Side-chain changes in a minibinder modelled against CcgAII

The target was the CcgAII protein of Enterobacterales, possibly a single domain of it: MCEYHDYEIINKYRNIFSELSKTEQSRCGCVYEMYQRNLSTAIDGYLSELTQEDKRKVIQLARAEFDYISPEEITEAIRQNQEDGYCSHGLDPNCCPLGCGDI

The starting design was an 86-residue minibinder: SVEKEIEEIVRKFEELERKGELDFIKALKLNHELMKIMSKQLTKESRIIFERAYNAIVEKMAKKKMTPMQAMKLLIHIYKVLKARQ

A model of the two together, with the target as the first chain:
């Protein structure tokens, strides 16, 4: 079975996702939920190019090493924040450094 | 329990620090989890004070003016002070 192929795929995407992580760390304004969502969205772009079998393995990598959450999980996290009285970034709107209380 | 959840996150901090694996993003994630757990235990007035302190602490940590362990300990200390005043 193709254990060498699995190794190559995982290493390729670990390197790609590591560079994405560096980019999103610089953009998140110290807001973890922004980091997680932006990185996960960027990862989704790469998942669409994979076969279903490779996609499953790359998702396991993304979840284990890059805090990946699916689009459905992002939607639910935003809904939960709203239900709890928080902005979409998981903070009180008056305290969000991204200015969520301005509108 | 809330205390058990806080203790579990503190153990994760300490384990990562011991291994030399406690980088900024891991510290940001764990401090965010602490902030969310602790904020839910505070009145609205205390929560505003606490979350403003949280924002300042993570900014200092990002600028390396505070270590991840110092940030975590300060956050917990502020929470305990605010909780005791309620």

The site combined the target's stretch from Gln25 to Tyr35, its nearby Asp67, and a largely looped segment from Asn81 to Pro97. The binder faced these with its second and third helices. All structures and binding outcomes were computed, and none was tested experimentally. Each candidate carried one or more mutations of the template, meaning the best design up to that point.

1. Relative to the starting template, leucine in place of Phe24 greatly weakened the predicted association. This helix 2 phenylalanine had only grazed the target's Cys30, yet the candidate could not be docked reliably. The ring may have supported the binder's local shape, since so faint a contact hardly explained the loss.

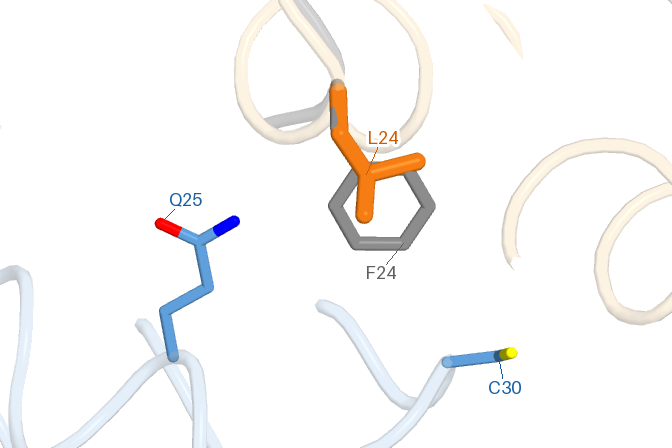
Leucine in place of Phe24 near the target's Gln25 and Cys30, with the old side chain gray, the new one orange and target residues blue. Each close-up shows one of several predicted models, with close polar atoms joined by dashes; only those that persist from model to model count as bonds in the text.

2. With histidine in place of Arg47, the modelled complex seemed about as tightly bound. The helix 3 arginine had rested against the target's Tyr86 and formed a salt bridge with Asp92. Histidine hydrogen-bonded to Asp92, perhaps compensating, although the binder's Lys44 also lost its bridge to that residue.

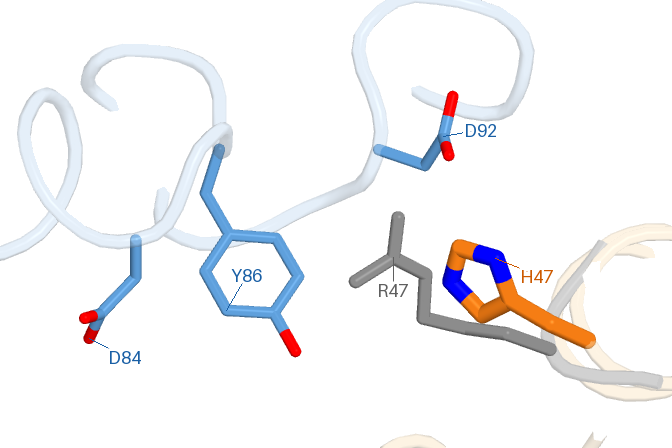
Histidine in place of Arg47, with the target's Asp84, Tyr86 and Asp92.

3. Once glycine stood in place of Leu28, expected affinity was much lower, and no dependable binding mode emerged. Leucine had packed against the target's Cys30 and Tyr32. Glycine probably removed that hydrophobic cover and loosened helix 2.

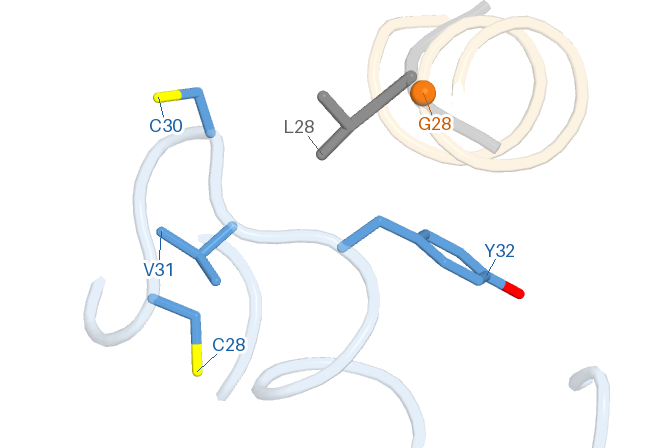
Glycine in place of Leu28, with the target's Cys28, Cys30, Val31 and Tyr32.

4. Leucine in place of Ile25 weakened the predicted association and left the binder's placement uncertain. Isoleucine had lain against the target's Gln25 and Tyr35. As the two side chains are isomers, shape presumably mattered here beyond hydrophobicity.

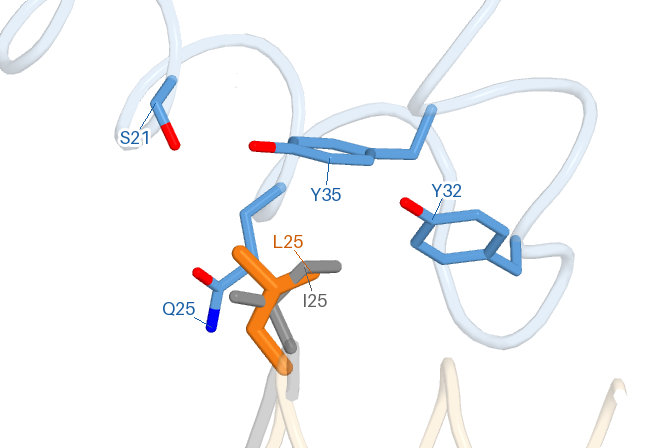
Leucine in place of Ile25, with the target's Gln25, Tyr32 and Tyr35.

5. With asparagine in place of Lys44, the computed complex appeared about as firmly held. The shorter, neutral residue gave up the salt bridge to the target's Asp92 and found no lasting partner, suggesting that this bridge contributed little.

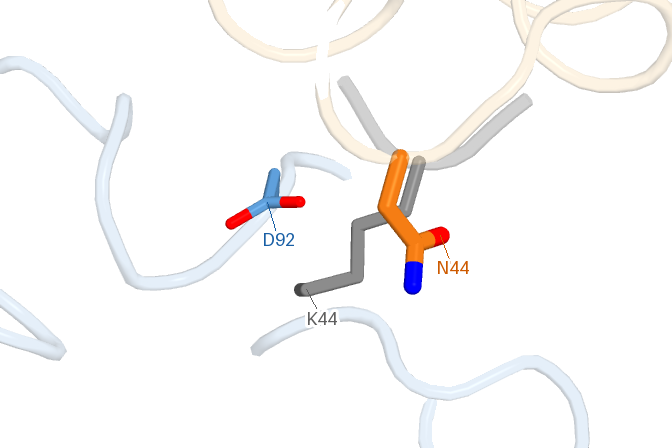
Asparagine in place of Lys44, with the target's Asp92.

6. Once phenylalanines stood in place of Lys29 and His32, and aspartate in place of Met35, expected affinity fell sharply. The original helix 2 residues had supplied, respectively, a salt bridge to the target's Asp67, a hydrogen bond to its Glu33 and packing on its Leu91. Phenylalanine could form neither polar interaction, but the candidate had no trustworthy pose and no single mutation could be blamed.

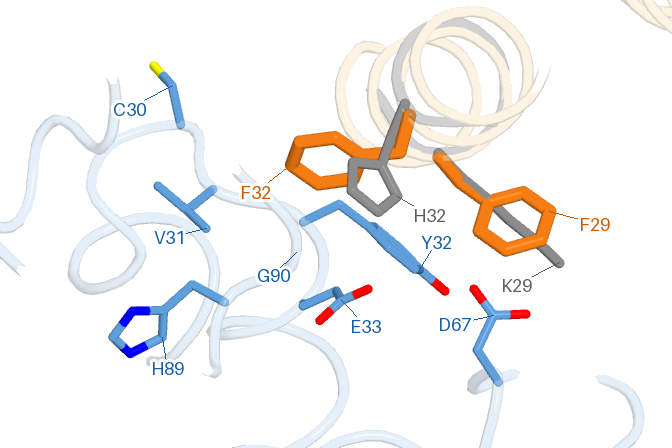
Phenylalanines in place of Lys29 and His32, overlaid on the earlier design's pose, with the target's Tyr32, Glu33 and Asp67.

7. Relative to the template, tyrosine in place of Phe24 greatly strengthened the predicted association. The new ring only brushed the target's Gln25 and Cys30. Farther away, the binder's Lys36 now packed on Tyr86 and its Tyr54 on Leu91. The added hydroxyl may have shifted how the binder sat, though its own contacts did not explain the gain. This candidate became the template.

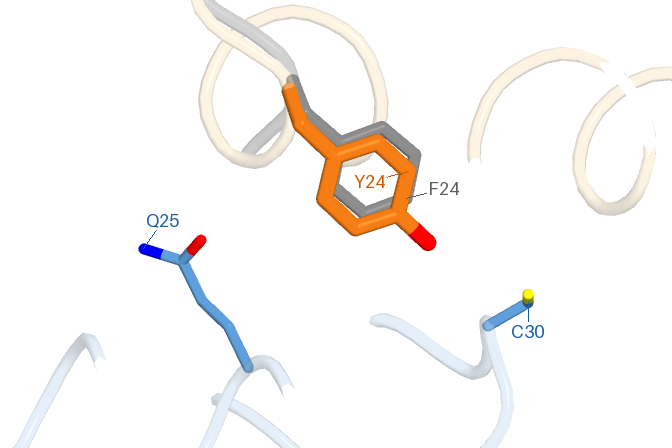
Tyrosine in place of Phe24, with the target's Gln25 and Cys30.

8. With valine in place of Lys29, the modelled complex seemed far more loosely bound, and its arrangement was unresolved. Lysine had laid its chain along the target's Tyr32 while pairing with Asp67. Short, uncharged valine probably could not fill that double role.

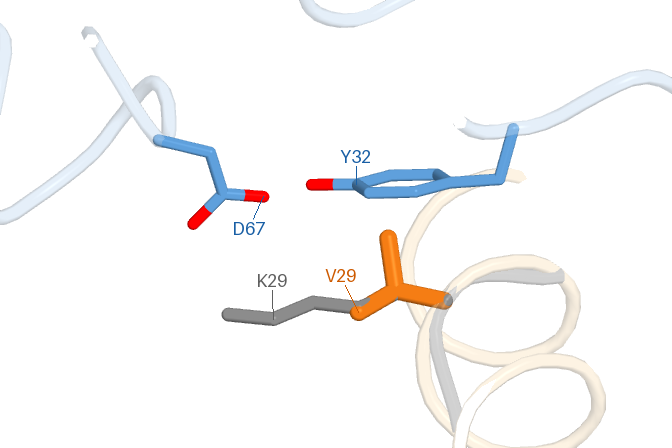
Valine in place of Lys29, overlaid on the earlier design's pose, with the target's Tyr32 and Asp67.

9. Once threonine stood in place of Glu51, expected affinity was higher. The helix 3 glutamate had hydrogen-bonded to the backbone of the target's Asp92 and packed on Cys95. Threonine packed against both, and the binder's Ser39 gained a hydrogen bond to Tyr86. A compact, neutral residue plausibly suited this acidic neighbourhood better. The mutation was carried forward.

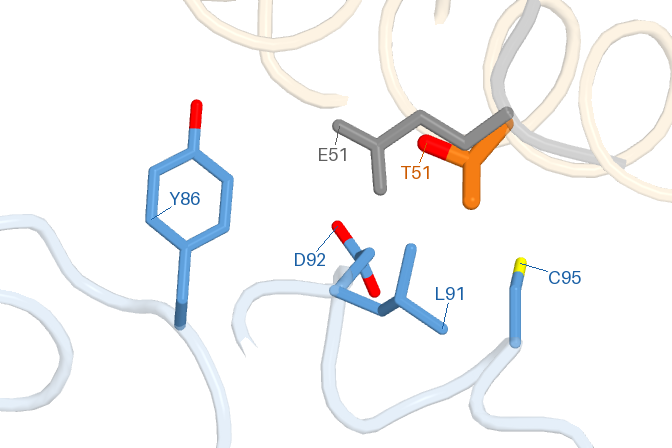
Threonine in place of Glu51, with the target's Tyr86, Leu91, Asp92 and Cys95.

10. Methionine in place of the binder's Glu33, together with glycine in place of Ser39, strengthened the predicted association. Position 33 made no persistent contact before or after, and glycine gave up the hydrogen bond to the target's Tyr86. However, the binder's Lys40 now packed on Tyr86 and formed a backbone hydrogen bond with it, while Arg47 bonded to the backbone of Gly85. Glycine may have let the target loop approach, but the mutations were not tested separately. Both entered the template.

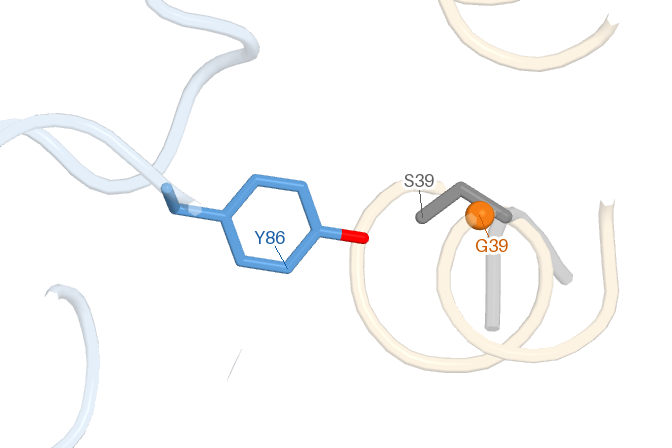
Glycine in place of Ser39, with the target's Tyr86.

11. With arginine in place of Lys40 and phenylalanine in place of Thr51, the computed complex appeared more loosely bound. Arginine kept the salt bridge to the target's Asp84 but lost the contacts with Tyr86. Phenylalanine reached Tyr86 and Leu91 as well as Asp92 and Cys95, yet the binder lost contacts with Gly85, Gly90 and Pro97. Either larger side chain might have displaced the loop.

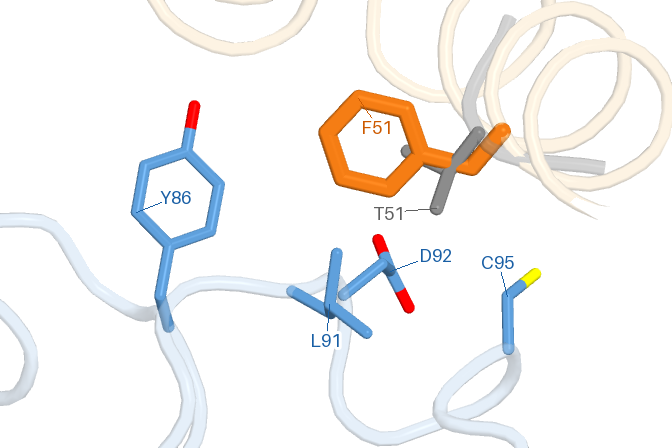
Phenylalanine in place of Thr51, with the target's Tyr86, Leu91, Asp92 and Cys95.

12. Once phenylalanine stood in place of Tyr24, tyrosine in place of Ile25 and leucine in place of Lys29, expected affinity was much lower. Position 24 remained peripheral, while Tyr25 kept isoleucine's partners and added a hydrogen bond to the backbone of the target's Gly29. Leucine retained Tyr32 but lost Asp67, and distant packing by the binder's Met35 and Asn55 lapsed. Losing the hydroxyl at 24 and the charge at 29 were both plausible causes, given the earlier single mutations.

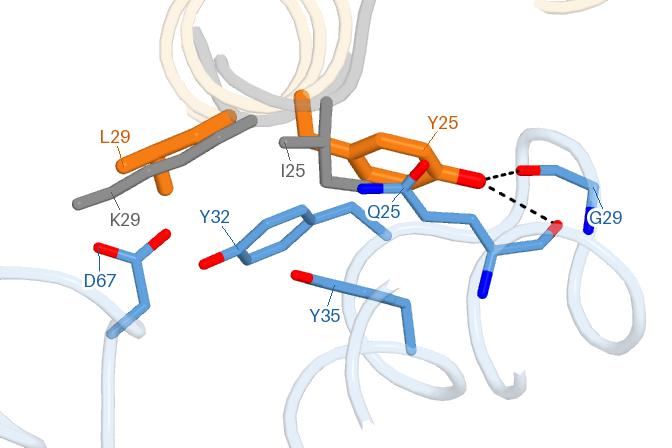
Tyrosine in place of Ile25 and leucine in place of Lys29, with the target's Gln25, Gly29, Tyr32, Tyr35 and Asp67.

13. Serine in place of Met35, with glutamate in place of Ile48, did not appreciably alter the predicted association. Serine lost the packing on the target's Leu91 and merely skimmed Tyr86. Glutamate met Cys95 as isoleucine had, although the binder's Arg47 lost its bridge to Asp92. Neither position appeared to require a hydrophobic residue.

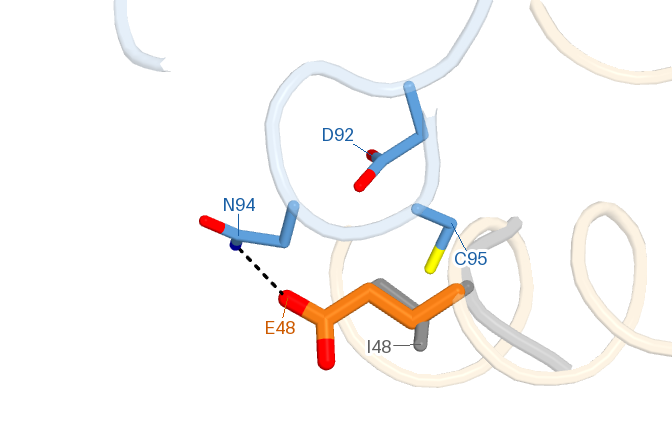
Glutamate in place of Ile48, with the target's Asp92, Asn94 and Cys95.

14. With glycine in place of Thr43, the modelled complex seemed about as tightly bound. Neither residue engaged the target consistently from this connecting loop, which probably accounted for the tolerance.

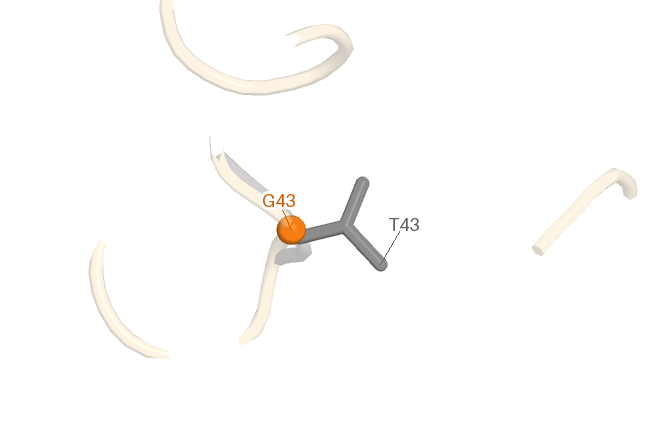
Glycine in place of Thr43, with no target residue near enough to be drawn.

15. Once methionine stood in place of Leu28, lysine in place of Ile48 and valine in place of Asn55, expected affinity was lower. Methionine kept leucine's partners and added the target's Cys28. Lysine moved from Cys95 to Asn94, while valine retained Pro97 but lost the hydrogen bond to the Cys95 backbone. Reduced engagement of Cys95 was one possible cause among simultaneous changes.

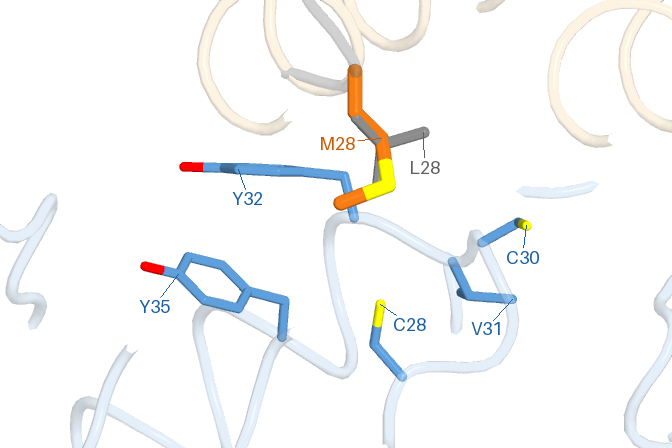
Methionine in place of Leu28, with the target's Cys28, Cys30 and Tyr32.

16. Relative to the template, lysine in place of Arg52 left the predicted association essentially unaltered. The helix 3 arginine had scarcely reached the target's Cys95. Lysine preserved the charge and packed there more fully, without evident benefit.

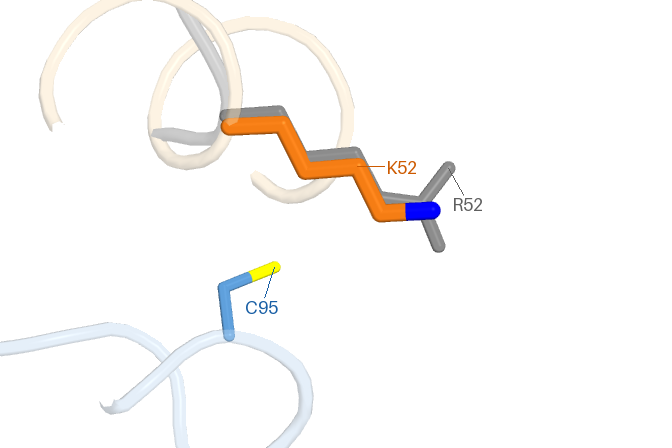
Lysine in place of Arg52, with the target's Cys95.

17. With leucine in place of Phe13, methionine in place of Asn55 and serine in place of Thr67, the computed complex appeared more tightly bound. Positions 13, in helix 1, and 67, in a loop, had no stable target contacts. Methionine exchanged the Cys95 backbone hydrogen bond for packing on the target's Leu91 and kept Pro97. The binder's Thr51 also reached Leu91, while Met35 withdrew from it. A long nonpolar chain plausibly suited this patch, although its effect was not isolated. All three mutations were carried forward.

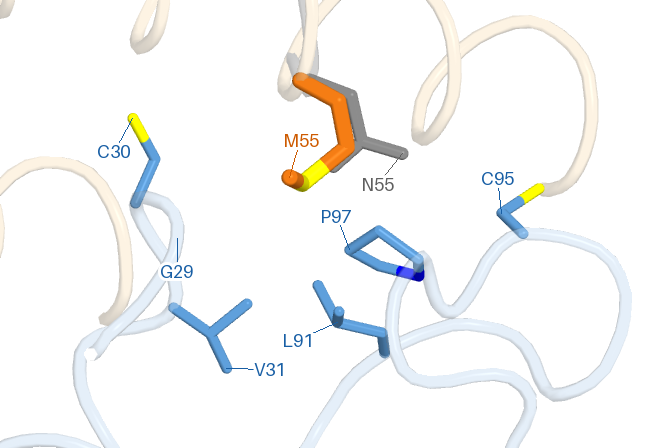
Methionine in place of Asn55, with the target's Leu91, Cys95 and Pro97.

18. Once asparagine stood in place of Arg52 and isoleucine in place of Glu59, expected affinity was about the same. Before and after, these helix 3 positions only skirted the target's Cys95 and Cys30, respectively, so their charges seemed dispensable.

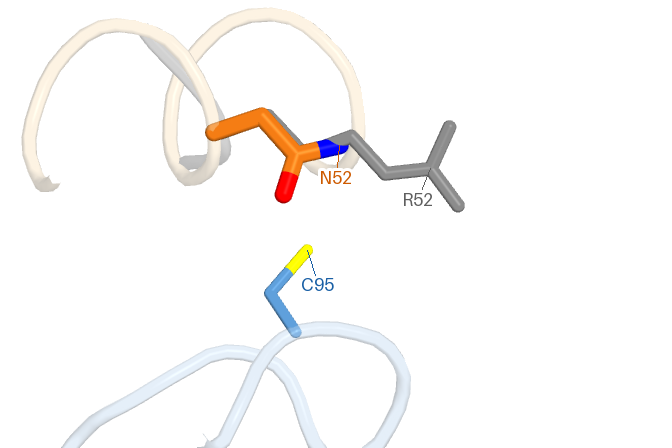
Asparagine in place of Arg52, with the target's Cys95.

The best design was candidate 17, which carried Leu13, Tyr24, Met33, Gly39, Thr51, Met55 and Ser67. It had a confidently modelled interface and was predicted to bind far better than the starting design: SVEKEIEEIVRKLEELERKGELDYIKALKLNHMLMKIMGKQLTKESRIIFTRAYMAIVEKMAKKKMSPMQAMKLLIHIYKVLKARQ

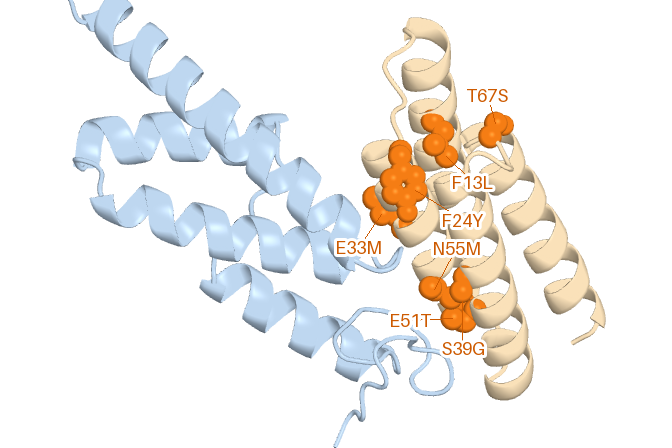
The final complex, with the target pale blue, the binder pale orange and side chains differing from the start as orange spheres.

Against the target's Gln25 to Tyr35 stretch, the predictions favored tyrosine at binder position 24, branched hydrophobic residues at 25 and 28, specifically isoleucine and leucine, and lysine at 29 to span Tyr32 and Asp67. The binder's His32 and Lys36 supplied polar partners for the target's Glu33, and Lys40 one for Asp84, though none was varied alone. Against the target's Tyr86 to Pro97 loop, the predictions favored compact, neutral threonine at 51 and, within combined mutations, glycine at 39 and methionine at 55, with Tyr54 helping to cover Leu91. Binder positions 35, 43, 44, 47, 48, 52 and 59 each tolerated some substitution. The predictions argued against leucine at 24 or 25, glycine at 28, uncharged residues at 29 and, less certainly, enlarging positions 40 and 51 together.